Mutating an antibody Fv against DNA polymerase subunit beta

The starting design is an antibody Fv that has no reliably modelled placement on its target, DNA polymerase subunit beta from Bacteroidota (possibly a single domain of it). All structures here, and all verdicts on whether a mutation helps, hurts or preserves binding, are computed rather than measured.

Target sequence: MTTKQNILATLKLHKPELLRFGVQNVGLFGSYSRNEQSSKSDIDLLIDFVPEKENFDNYMAVYDIFENIFKNEKIEVVTKNGLSPYIGPKILNEVMYV

Starting design: VH: QVQLVQSGAEVKKPGASVKVSCKASGYDFTYTIINWMRQAPGQGLEWMGWIRVQVRKTTYADKFQGRVTFTLDTSISTAYMELSRLRSDDTAVYYCARYGLPQTIYFEYWGQGTLVTVSS VL: DVVMTQSPLSLPVTLGQPASISCRSSQSLLNRYGTYLLHWYLQKPGQSPQLLIYLASNRASGVPDRFSGSGSGTDFTLKISRVEAEDVGVYYCMQSLHTPYTFGQGTKLEIK

A model of the two together, with the target as the first chain:
């Protein structure tokens, strides 16, 4: 089980690689961002693509990057445009961008 | 315009293998994920798995594990599906397809289909 | 695997009349973000499947507004308000929440 601080540092380190696939913003939300995580908690990541690069193939490229850098952790990757009107505002209010 | 163009129909005997090609155009093949489906005569659609081009990572539906292999030739933007140890119930139209938008997993672009007939 | 059950499997309709196709899943198709990963395809005779409806209720680009999708949980419906000759073919629902992705058996729509 990792920490909020370790996740944020790792995201910042890999931000140039994510940018090559069109990710202009990346952040952490959910239990890890609140220091409420358990051993069963997912690392919840929010990504924002530049519009012309927002497609499923680039999403999977970025997902594979996250799986590699957060080995042995469960991850969830949510796009900004994929947020529902019911949950989206709460997520955007708590997200910690790097 | 995204296009997926598949190879022509094949007739095979039981026990043989078949390799169906899917040539992509109209987008950057490097970032693509190609899905494969099949449709037996008079029956519905069945998902076989996918290949992610950039990392050559594959996922096969359990039913086909051990008999199907997805491969690529990136120099000609082409994906391949090879099915071995063919049986008569492998007679089907085989399709390649790719997804549309992130987090909405649906097949927006389809190849024209390749009929594979397995008969003794 | 998630089982997708369509009804009816054969649907003869009179031109200009409404049509309705049901799709039931063996598990809820609601994701944690409040959307249903249920999609509808039409396969016209001799053609590849084409997307009609995604996320239960959204029409794909170029799909006429006489097509609509609705439903929640495990029960979904595709409706055609006024059937036209070009609507002939086989309709499939598909779930994409769980791998393997699975399709319904298909509903063959014919003009009687």

Binder residues are marked heavy or light and numbered sequentially along each chain, not by an antibody scheme. Each variant is built on the best design so far.

1. The heavy R52→A variant, set against the starting design, is predicted to be a weaker binder. It removes a long, positive side chain from CDR-H2, but neither design has a dependable pose, so contacts cannot explain the loss. The arginine stays.

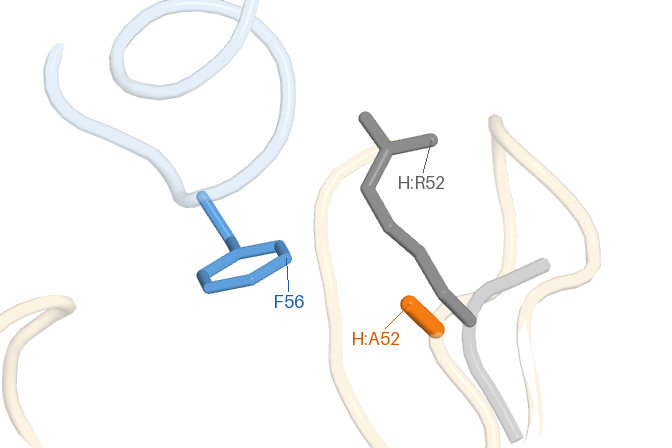
Heavy R52→A near target F56, with the old binder laid onto the new pose, the old side chain gray, the new one orange and the target blue. These views use one predicted model apiece and draw its polar contacts as dashes; the text counts only contacts that most of the models share.

2. Heavy Y27→R gives a far tighter predicted binder than the starting design. The Fv now takes a definite position, with this CDR-H1 arginine lying against target N55 and D57 and forming a salt bridge to D57. That charge pairing, unavailable to tyrosine, probably anchors the loop. The mutation is carried forward.

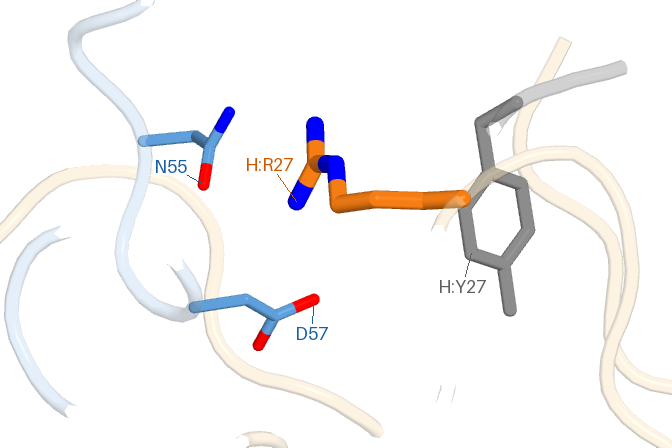
Heavy Y27→R beside target N55 and D57.

3. Between the best design so far and the light R32→D variant, the better predicted binder is the former, by a wide margin. The CDR-L1 arginine forms salt bridges with target D42 and D44. Aspartate presumably repels this acidic patch, and the variant has no settled pose.

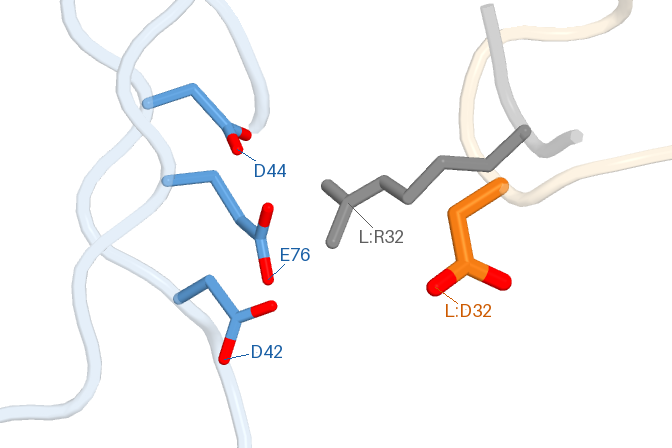
Light R32→D with target D42, D44 and E76.

4. For the binder carrying heavy D28→S/G100→Y, predicted association is strongly disfavored. Heavy D28 in CDR-H1 only grazes target D57, while heavy G100 in CDR-H3 hydrogen-bonds to target F56, backbone to backbone. The variant's placement is uncertain. A tyrosine ring may not fit so close an approach, though the mutations are not separated.

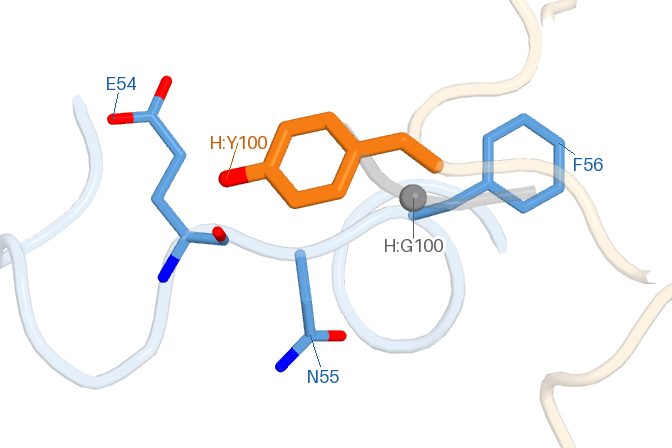
Heavy G100→Y, laid onto the earlier pose, near target E54, N55 and F56.

5. Here heavy P102→Y sharply lowers predicted binding. The CDR-H3 proline nestles among target E54, N55, Y59 and T79, and with tyrosine no clear pose emerges. Proline's compact ring probably both fits this site and holds the loop in shape.

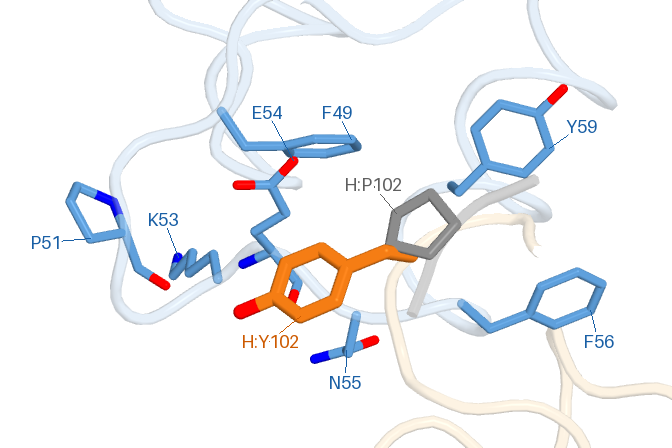
Heavy P102→Y, laid onto the earlier pose, among target F49, E54, N55, F56 and Y59.

6. The heavy Y31→W/light R32→G variant is predicted to be a much weaker binder than the best design so far. Heavy Y31 in CDR-H1 rests on target F21, D57 and A61, and light R32 pairs with target D42 and D44. The variant cannot be placed reliably, perhaps because of added bulk, lost charge or both.

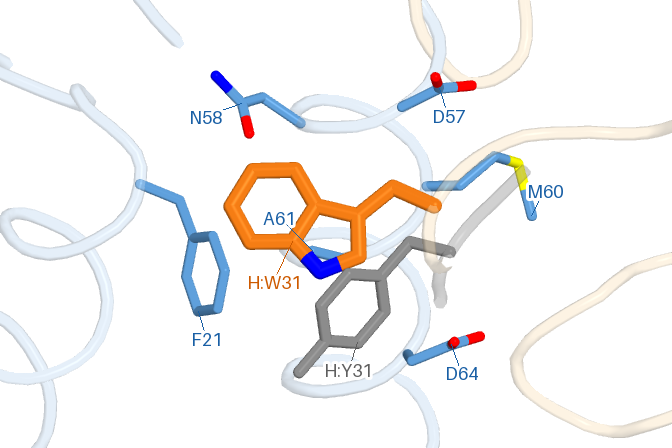
Heavy Y31→W, laid onto the earlier pose, near target F21, D57, M60 and A61.

7. Light T35→L yields a binder modelled as tighter than the best design so far. Threonine at this CDR-L1 position touches only target S84, whereas leucine also reaches G82 and L83, so the longer reach probably helps. Nearby, light Y33 gains contact with target L83, and its hydrogen bond to target S84 now joins the two backbones. Leucine is kept.

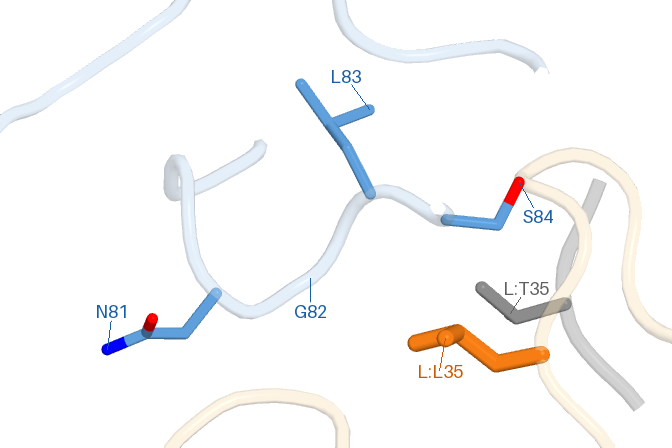
Light T35→L beside target N81, G82, L83 and S84.

8. Between the best design so far and heavy Y31→N/Q103→T, the prediction heavily favors the former. Heavy Y31 loses the ring that meets target F21, D57 and A61. Heavy Q103 in CDR-H3 lies against target Y59 and V78 and hydrogen-bonds to T79, which threonine may be too short to do. The pose becomes uncertain, and either mutation could be responsible.

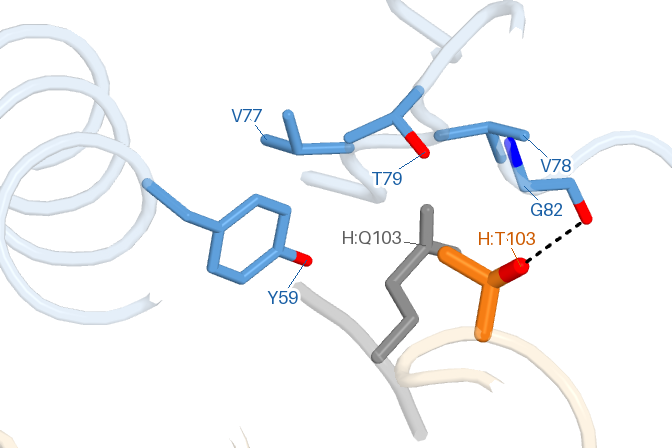
Heavy Q103→T with target Y59, V77, V78 and T79.

9. With heavy T32→P, computed association is strongly disfavored. The CDR-H1 threonine hydrogen-bonds to target D57, and the variant has no dependable placement. Proline offers neither a hydroxyl nor a backbone NH, and it may also distort the loop.

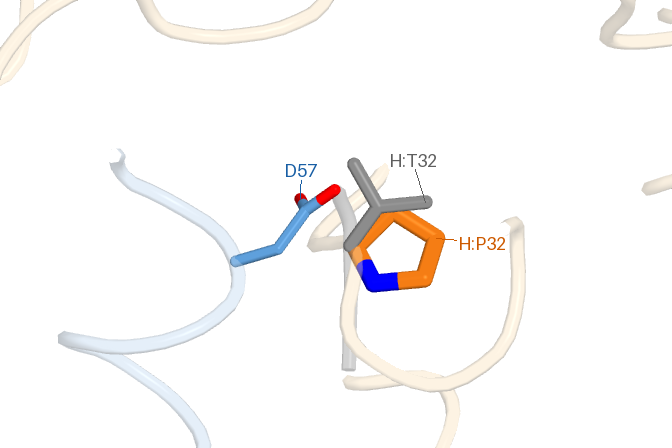
Heavy T32→P beside target D57.

10. Here heavy Y99→R/P102→G greatly lowers predicted binding. In CDR-H3, heavy Y99 leans on target F56, and heavy P102 fits against target E54, N55, Y59 and T79. The variant finds no stable pose, which could reflect a charge beside a hydrophobic ring, a slacker loop or both.

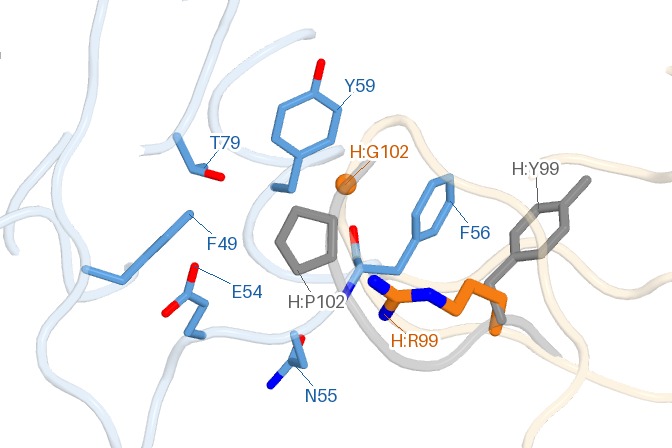
Heavy Y99→R/P102→G, laid onto the earlier pose, near target E54, N55, F56, Y59 and T79.

11. The heavy T32→Y/Y99→L variant, set against the best design so far, is expected to bind far more weakly. It replaces both a hydrogen-bond partner of target D57 and an aromatic partner of target F56, and its position is unresolved. Crowding at the first site and poorer packing at the second are both plausible.

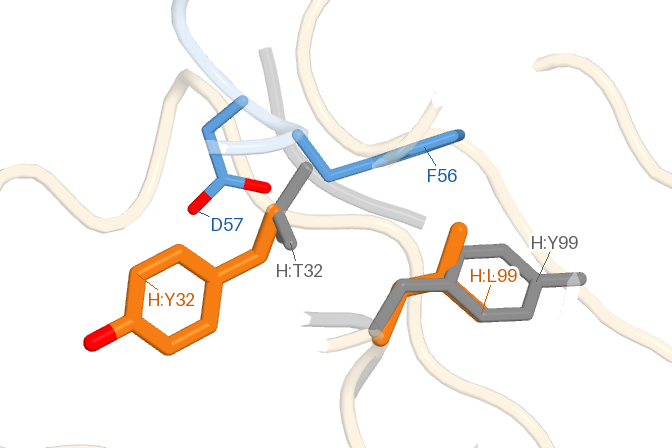
Heavy T32→Y/Y99→L, laid onto the earlier pose, with target F56 and D57.

12. Heavy Q54→S produces a tighter predicted binder than the best design so far. The CDR-H2 glutamine merely brushes target D64, while serine hydrogen-bonds to it, apparently placing a donor at a better distance from the carboxylate. Heavy Y31 also gains contact with target M60, and the light Y33 backbone adds a hydrogen bond to target S84. Serine is carried forward.

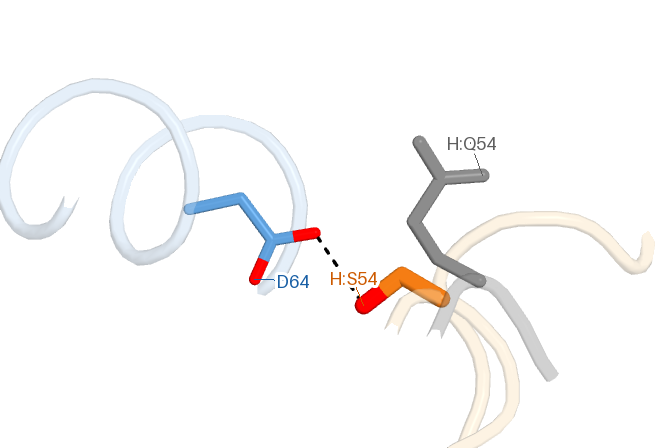
Heavy Q54→S beside target D64.

13. Of the best design so far and the heavy V55→K/Y99→F variant, the better predicted binder is the variant. Heavy V55 in CDR-H2 has no lasting target contact, whereas lysine just reaches target D64, E67 and N68 and may complement their net negative charge. Heavy F99 meets target F56 as tyrosine does, suggesting that the hydroxyl is dispensable. Neither mutation can be credited alone, and both are kept.

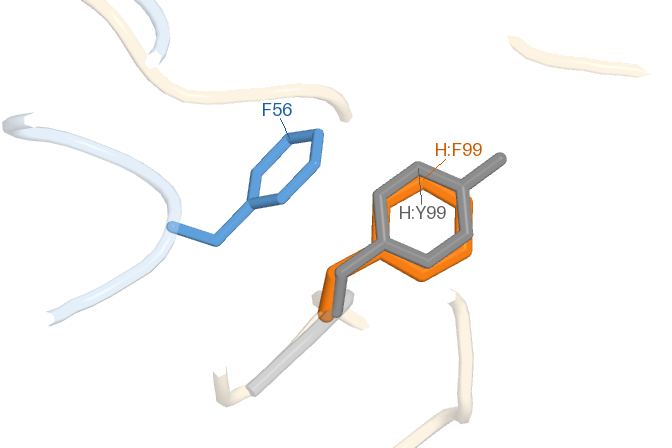
Heavy Y99→F beside target F56.

14. For the binder carrying light L35→N, predicted association is on par with the best design so far. Leucine covers target G82, L83 and S84, while asparagine retains S84 and hydrogen-bonds to the G82 backbone. Heavy Q103 trades its hydrogen bonds to target T79 for one to Y59 and packing against T79 and G82. The exchanges seem to balance, and leucine stays.

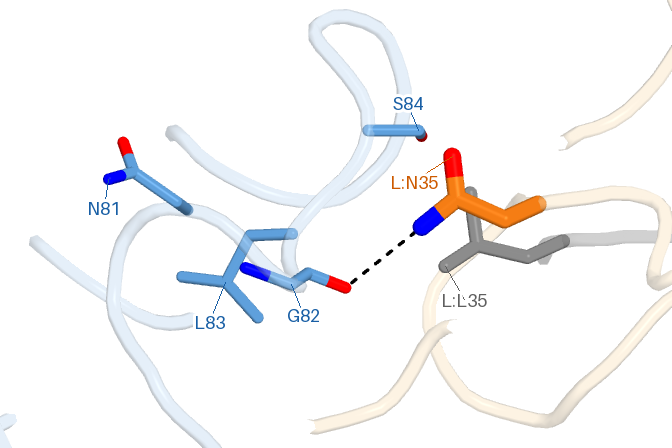
Light L35→N beside target N81, G82, L83 and S84.

15. Here heavy T32→S/G100→S steeply lowers predicted binding. Heavy S32 only skims target D57, losing threonine's hydrogen bond, while heavy S100 preserves the backbone bond to target F56. Heavy Q103 also loses its bond to the target V77 backbone, and light L35 leaves target L83. These small substitutions may shift the loops, though neither can be singled out.

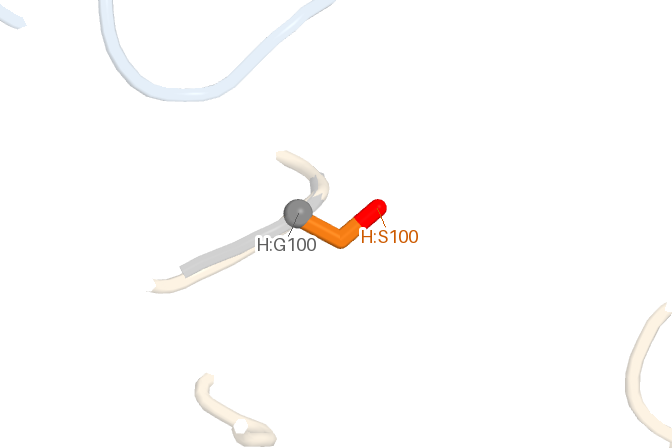
Heavy G100→S, with no target residue close enough to be drawn.

16. The light R32→K variant is predicted to bind about as well as the best design so far. Lysine forms a salt bridge with target E76 in place of arginine's with D42 and D44, and light L35 loses contact with target L83. Positive charge seems to matter more than the exact partner. Arginine is retained.

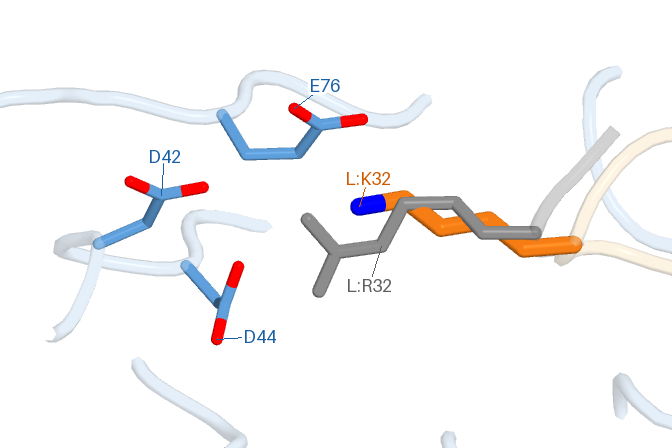
Light R32→K with target D42, D44 and E76.

17. Heavy Y31→F/P102→Y gives a far looser predicted binder than the best design so far. Heavy F31 keeps the contacts with target F21 and A61, but heavy Y102 gives up target N55 and F56 while picking up N81. Heavy Q103 loses its hydrogen bonds to target T79, and light Y33 parts from target L83. Heavy P102→Y is the likelier cause, given its effect alone in variant 5.

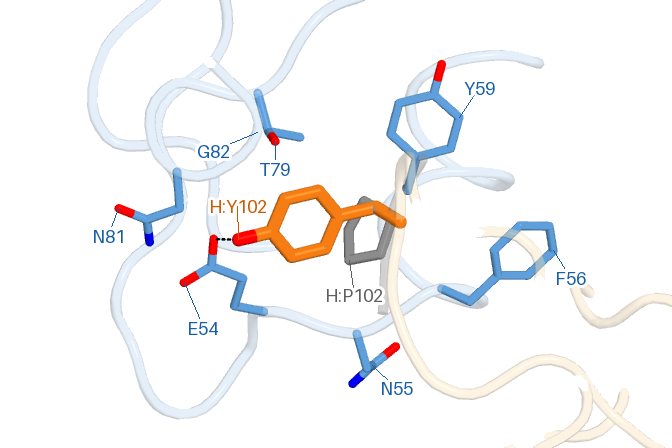
Heavy P102→Y among target E54, N55, F56, Y59, T79 and N81.

The best design overall is variant 13, which carries heavy Y27→R/Q54→S/V55→K/Y99→F and light T35→L. It has a confidently modelled interface and is predicted to bind far better than the start.

Final design: VH: QVQLVQSGAEVKKPGASVKVSCKASGRDFTYTIINWMRQAPGQGLEWMGWIRVSKRKTTYADKFQGRVTFTLDTSISTAYMELSRLRSDDTAVYYCARFGLPQTIYFEYWGQGTLVTVSS VL: DVVMTQSPLSLPVTLGQPASISCRSSQSLLNRYGLYLLHWYLQKPGQSPQLLIYLASNRASGVPDRFSGSGSGTDFTLKISRVEAEDVGVYYCMQSLHTPYTFGQGTKLEIK

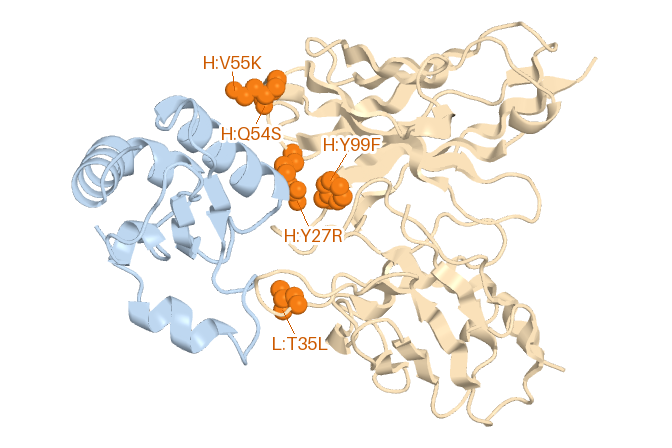
The final complex, with the target pale blue, the binder pale orange and side chains that differ from the start as orange spheres.

The predictions favor positive charges and hydrogen-bond donors facing the target's acidic residues. Target D57 takes salt bridges from heavy R27 and R98 and a hydrogen bond from heavy T32. Target D64 and E67 pair with heavy R52, while the short heavy S54 bonds to D64. At light 32, facing target D42, D44 and E76, arginine and lysine serve about equally.

Elsewhere they favor close fit. Target F56 meets heavy I33, an aromatic ring at heavy 99 and the backbone of heavy G100, while the ring of heavy Y31 covers target F21 and A61. Compact heavy P102 and polar heavy Q103 engage target Y59 and T79. Light Y33 lies on hydrophobic target F29, V78, L83 and I91, and light 35 does best with a side chain that reaches target G82, whether leucine or asparagine.

The predictions argue against an acid at light 32, alanine at heavy 52, proline at heavy 32 and tyrosine at heavy 102. Replacing heavy Y31, G100 or Q103 also fares poorly, though that evidence comes only from paired mutations.